# Side-chain swaps in a minibinder against a Chloroflexota peptidyl-prolyl isomerase

The surface covered by the binder comprised several strands, a short helix and the surrounding loops of a peptidyl-prolyl cis-trans isomerase from Chloroflexota. It presented a hydrophobic patch bordered by polar and charged groups, which the 79-residue minibinder met mainly with its first helix and a later loop.

Target sequence: MVIDPAKKYVATFHTDVGDFQVELFAAQAPQTVNNFVFLAREGFYNNTTFHRVIRDFMAQGGDPTGTGTGGPGYKFADERGALSLKHDRAGILSMANAGANTNGSQFFITFGPTPHLNGKHGVFGVVTSGMDVVQSIRERDPGRAREPGTGISSIEITEQ

Starting binder: QREMTSNELTKALSKALNEVGGAEGFDELSHEEAVRLLRKYGVDPEEALRSLRENPEAWADDPFLDPESRAAIIRRLER

Structure prediction before any mutation:
């Protein structure tokens, strides 16, 4: 474990459309936050994209292949604390998956409430600054798009 | 008549699932109730069924239409 769950962790996303900050729920979702912080510090998310973005729903990223099928080469179990948190507003940071216990590297950020995802996707953070930047991420359908999605240059972790 | 994009279909089916409480709620619907629910959200039930069954690779990694949810929709839309 590379985090201390008793400490505050903030992720700063450096993107093609600006910066935004996400408070990570290290106390509530320590395993999920630990995975995200580990990958961010290793540079795993560097030069990735928001490869799938659905207007008024969410922006999905964290796949270095940009295809929706990529991940870190491992999967980890759904964390009870993460599953208990709600997709109740815009700016929720949550794990993307392919069903129960298939968490890898991919995540999404909500553009509004998505309660049908509650109990199925582990919530592990919330946007605290730059929601206007998040809202400016352009829609992208990976089945039709001819260009890469909005770029993520890096995700910087600050421990407080 | 216009074929829905993957994004449009995922968004609409996600709303339908939310209204009924997920895969379990969808499985409690009759065929006719499932058809009405999809049409409420602008989804042609035959197109949805065809897309979910004939393009399994398109949906294998869709985080918002998990395998359980897709199976429930297919079961209820089949006669």

All structures and effects on binding were computed, not measured, with each verdict resting on a structure prediction model's rating of the interface. Each candidate was made from, and compared with, the parent sequence, meaning the best design up to that point.

## The first helix and the loop aspartate

The first candidate changed binder Asn18 to Asp, at a helix position lying against target Pro115 and His116. It was superior by the score and became the parent sequence. Asp18 hydrogen-bonded to the backbone and side chain of His116 and also reached target Thr114, suggesting that a carboxylate suited the start of the target's short helix.

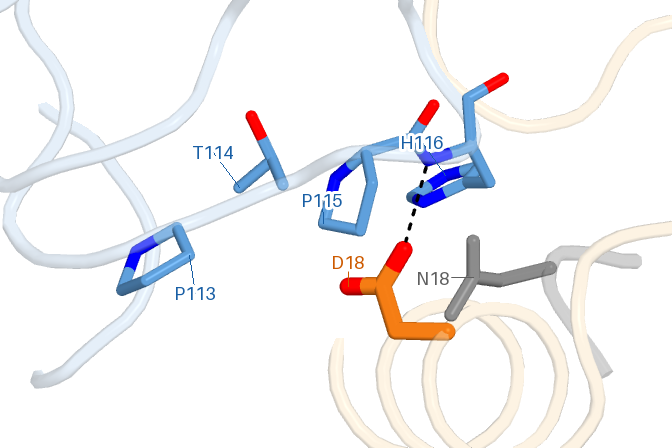
Binder Asn18 (gray) to Asp (orange), with target Thr114, Pro115 and His116 in blue. Dashes in these pictures mark polar contacts in a single prediction; the text goes by what most predictions agree on, which may be fewer bonds.

Binder Asp66, a loop residue salt-bridged to target Lys120, was swapped for Asn. The result was a poorer predicted binder. The neutral amide only grazed Lys120, so the missing charge was the likely cause.

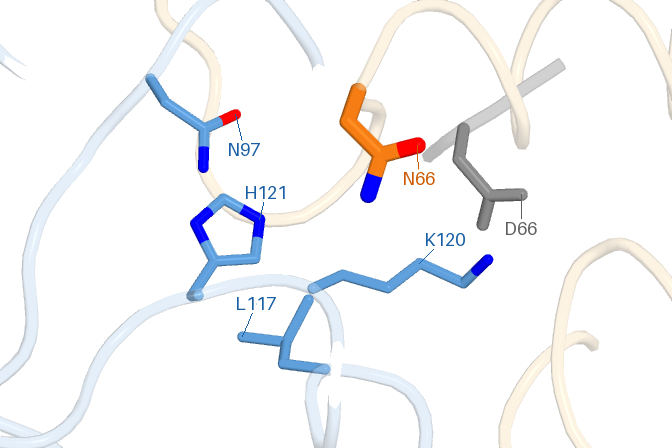
Binder Asp66 to Asn, with target Leu117, Lys120 and His121.

Binder Ser14 to Met replaced a residue that touched target Phe57 and hydrogen-bonded to His116. This candidate was inferior by the score. Met kept both neighbors, but hydrogen bonds to His116 from binder positions 14, 18 and 64 disappeared, perhaps because the longer side chain disturbed their geometry.

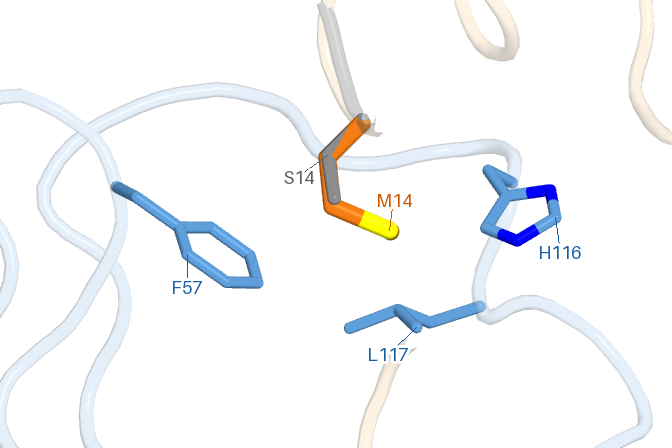
Binder Ser14 to Met, with target Phe57, His116 and Leu117.

Binder Asn7 hydrogen-bonded to target Arg52 and the Arg140 backbone while resting against Ile54 and Asp141. Changing Asn7 to Ile gave a far poorer predicted binder, which could not be reliably placed on the target. The site probably needed polar groups that Ile lacked.

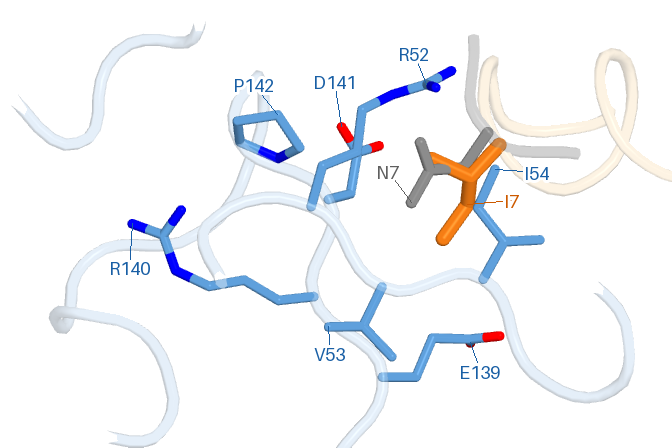
Binder Asn7 to Ile, with target Arg52, Ile54, Arg140 and Asp141.

Binder Asp66 to Gly again altered the partner of target Lys120. By the score it was inferior, and Asp was retained. Gly made no lasting target contact, consistent with the salt bridge being useful.

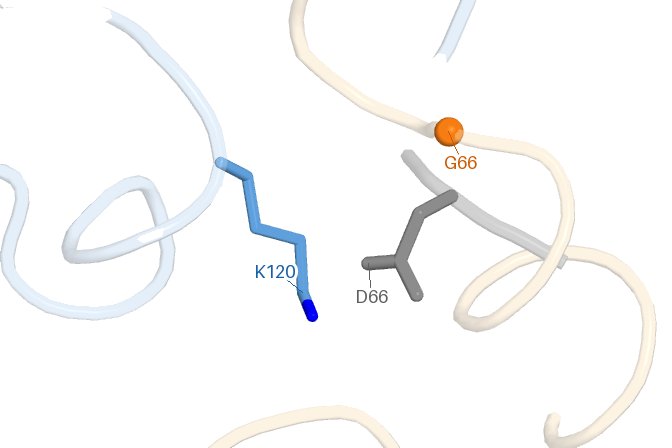
Binder Asp66 to Gly, with target Lys120.

## The hydrophobic patch and its borders

Binder Leu65 to Ile concerned a loop residue with no consistent target contact. It yielded a better predicted binder and was carried forward. Ile65 merely brushed target His116, and the contacts did not explain the gain.

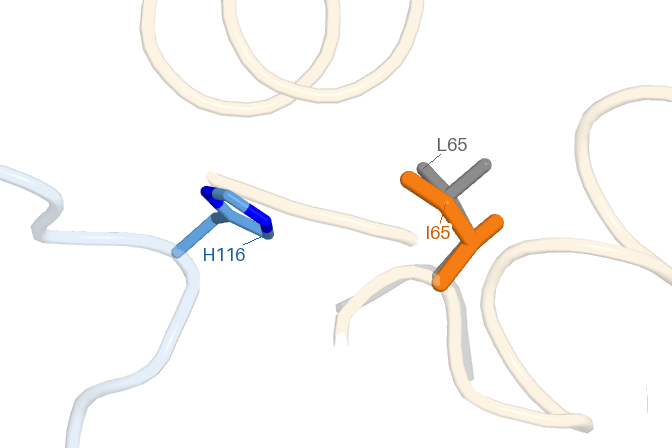
Binder Leu65 to Ile, with target His116.

One candidate combined binder Thr5 to Trp, Asn7 to Arg and Phe64 to Val. Thr5 had touched target Arg144, Asn7 had bonded to Arg52 and nearby backbone, and Phe64 had nestled among target Phe57, Met58, Gln60, Phe108 and Leu117. The combination was far inferior by the score, with no dependable binding arrangement. Crowding at the polar site and underfilling of the hydrophobic patch were both plausible causes.

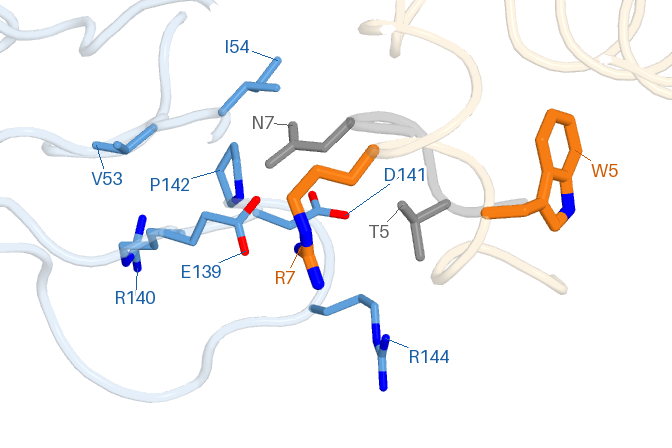
Binder Asn7 to Arg and Thr5 to Trp, with target Ile54, Asp141 and Arg144.

Binder Ser14 to Thr added a methyl group to the serine contacting target Phe57 and His116. Predicted binding was far poorer. Thr touched both residues but made no hydrogen bond to His116, and binder Asp18 lost contact with target Thr114. Branching may have fitted badly here, although the contacts hardly explained so large a drop.

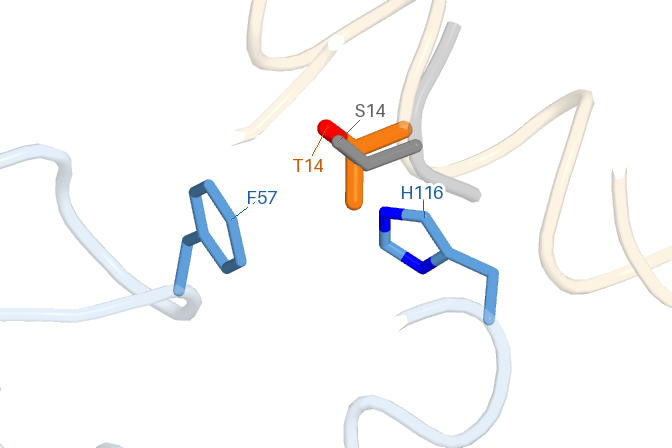
Binder Ser14 to Thr, with target Phe57 and His116.

Binder Arg2 to Gln, Thr10 to Tyr and Phe64 to Tyr were tried together. Arg2 had lain near the similarly charged target Arg144, Thr10 had bonded to target Arg52 and touched Ile54, and Phe64 had occupied the hydrophobic patch. This was a far poorer predicted binder, and its placement was uncertain. Either tyrosine might have been too bulky, but no swap was isolated.

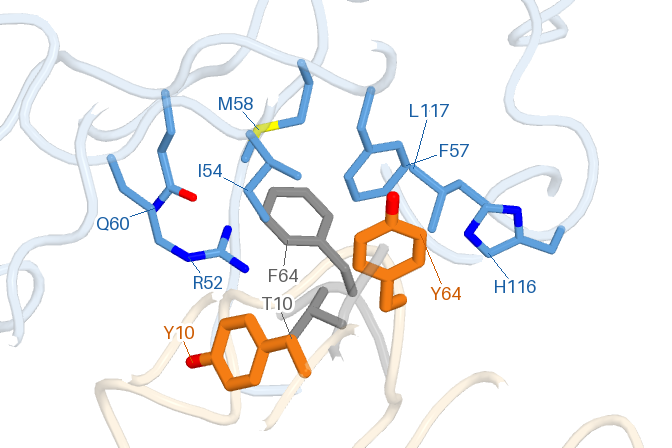
Binder Phe64 to Tyr and Thr10 to Tyr, with target Arg52, Ile54, Phe57 and Met58.

Binder Lys15 to Arg, Ala58 to Glu and Arg75 to Glu altered helical positions that lacked regular target contacts. The candidate proved superior by the score, and all three swaps were kept. Arg15 lightly touched target Asp56, the glutamates made no persistent contact, and binder Ser14 lost its side-chain bond to target His116. These contacts offered no clear reason for the improvement.

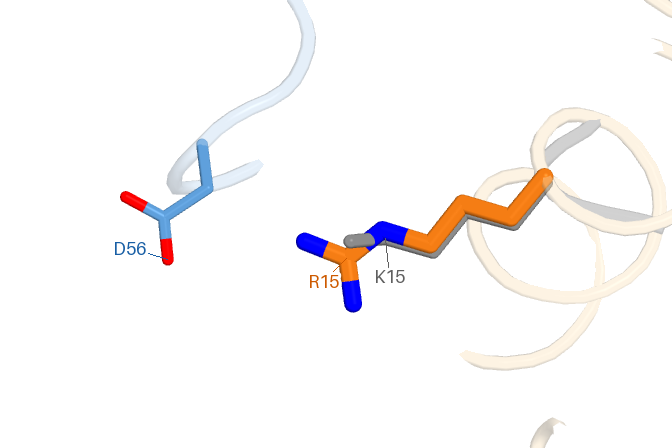
Binder Lys15 to Arg, with target Asp56.

Another candidate carried binder Lys11 to Phe, Ser14 to His and Phe64 to Lys. Lys11 had contacted target Ile54, the Arg55 backbone and Asp56, Ser14 had adjoined target Phe57 and His116, and Phe64 had filled the patch. It was far inferior by the score and had no trustworthy docked position. Placing a charge in the hydrophobic patch was one possible cause among the three swaps.

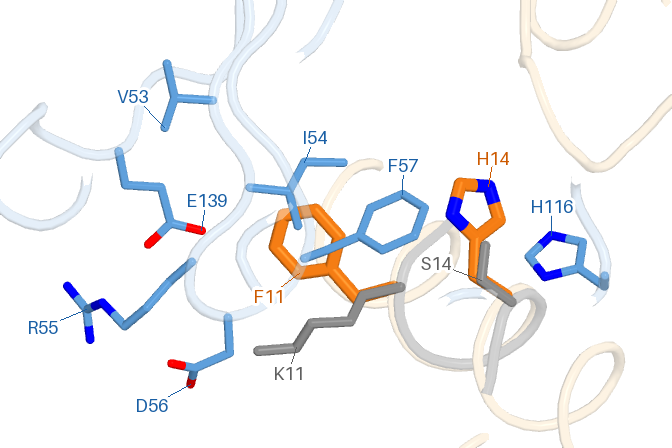
Binder Lys11 to Phe and Ser14 to His, overlaid on the earlier design's pose, with target Ile54, Asp56, Phe57 and His116.

## The polar rim along the first helix

Binder Ser6 to Met, Leu9 to Met, Glu54 to Asp and Pro67 to Ala came together. Only Ser6 had held a steady contact, a hydrogen bond to target Arg52. A better predicted binder resulted and became the parent sequence. Met6 only skimmed target Arg52 and Asp141. Binder Ser14 gained hydrogen bonds to target Thr114 and His116, while binder Asp18 and Phe64 each lost one to His116. A small resettling of the helix may have helped, but no single swap could be credited.

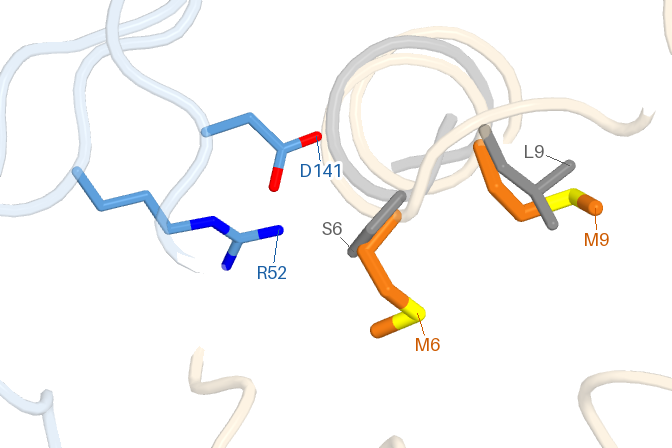
Binder Ser6 to Met and Leu9 to Met, with target Arg52 and Asp141.

The next candidate joined binder Thr10 to Leu, Ser14 to Ala, Asp18 to Thr and Pro63 to Tyr. Thr10 had bonded to target Arg52, Ser14 and Asp18 to target His116, and Pro63 had met target Ala96 and His121. It was far inferior by the score. Tyr63 newly reached target Gly68, Asn97 and Ala98, but Leu10 and Ala14 made no hydrogen bonds, and Thr18 bonded to the side chain of His116 instead of its backbone. The polar losses may have outweighed the added contact.

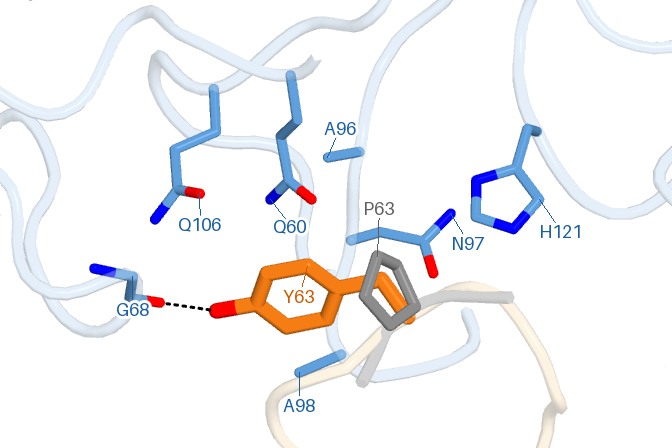
Binder Pro63 to Tyr, with target Gly68, Ala96, Asn97 and His121.

Binder Asn7 to Trp replaced the amide bonded to target Arg52 and the Val53 and Arg140 backbones. Predicted binding became far poorer. Trp kept the backbone bonds but not the one to Arg52, and binder Lys11 lost its links to target Arg55 and Asp56. As with Ile, this suggested a preference for a compact polar residue able to engage Arg52.

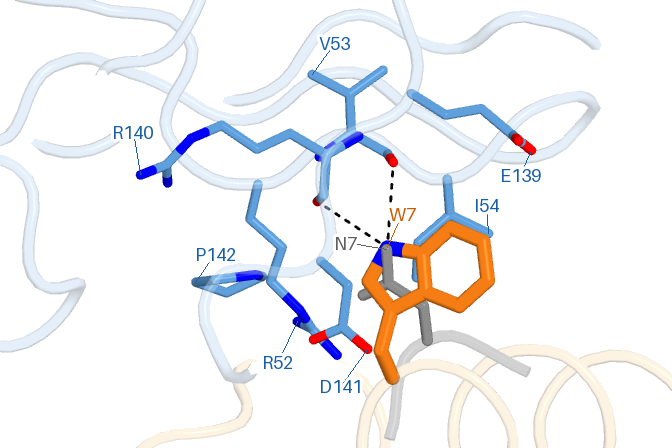
Binder Asn7 to Trp, with target Arg52, Val53, Glu139 and Arg140.

Binder Lys11 to Glu, Arg15 to Tyr and Ile65 to Ser were combined. Lys11 had formed a salt bridge with target Asp56, Arg15 had bonded to that residue's backbone, and Ile65 had grazed target His116. By the score, the candidate was far inferior. The binder shifted, with Glu11 against target Phe57, Tyr15 against target His116, and Ser65 lacking a stable contact. Repulsion between Glu11 and Asp56 may have contributed.

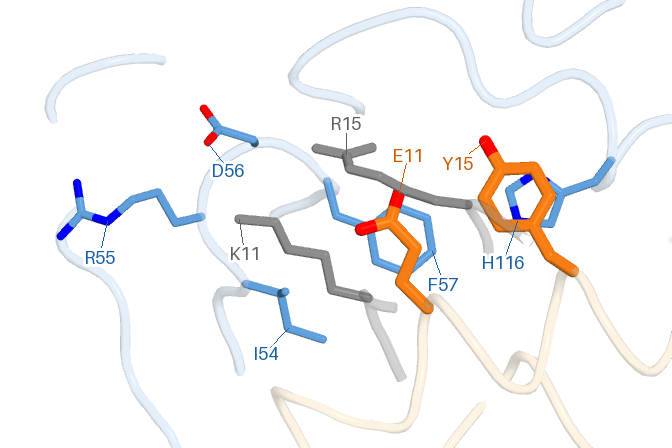
Binder Lys11 to Glu and Arg15 to Tyr, with target Asp56, Phe57 and His116.

Binder Lys11 to Leu, made alone, replaced a side chain that lay across target Ile54 and Phe57 and bonded to Asp56 and the Arg55 backbone. It was comparable by the score and was not adopted. Leu kept only the nonpolar contacts, implying that packing could suffice here without a positive charge.

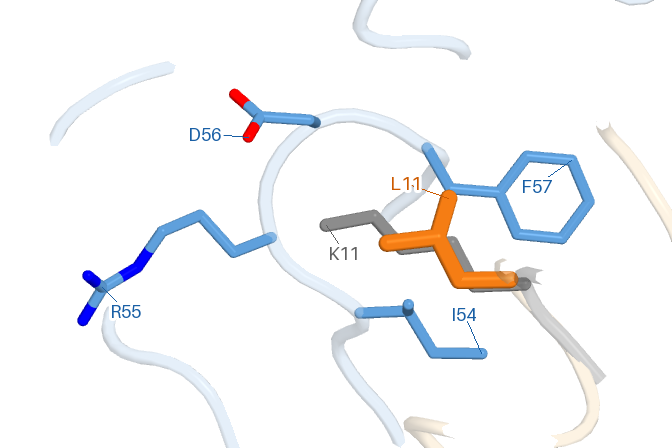
Binder Lys11 to Leu, with target Ile54, Arg55, Asp56 and Phe57.

## The interface as a whole

The best design carried Ser6 to Met, Leu9 to Met, Lys15 to Arg, Asn18 to Asp, Glu54 to Asp, Ala58 to Glu, Leu65 to Ile, Pro67 to Ala and Arg75 to Glu. It was a far better predicted binder than the starting sequence, with a confidently modelled interface.

Final binder: QREMTMNEMTKALSRALDEVGGAEGFDELSHEEAVRLLRKYGVDPEEALRSLRDNPEEWADDPFIDAESRAAIIERLER

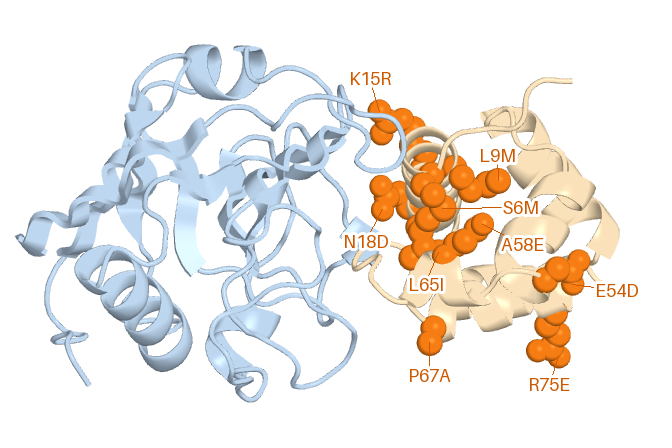
The final complex, with the target pale blue, the binder pale orange and side chains that differ from the start as orange spheres.

Along the binder's first helix, the predictions favored compact polar side chains: Asn7 and Thr10 facing target Arg52, and Ser14 and an acidic Asp18 facing target Thr114 to His116. Binder position 11 accepted Lys or Leu over target Ile54 and Phe57. In the loop, the predictions favored a negative charge at binder position 66, opposite target Lys120. The best design also kept binder Asp62 paired with target Arg52 and binder Phe64 in the hydrophobic patch, although the former was never varied and the latter changed only alongside other swaps. The clearest things to avoid were hydrophobic or bulky residues at binder position 7, longer or branched ones at 14, and loss of the charge at 66.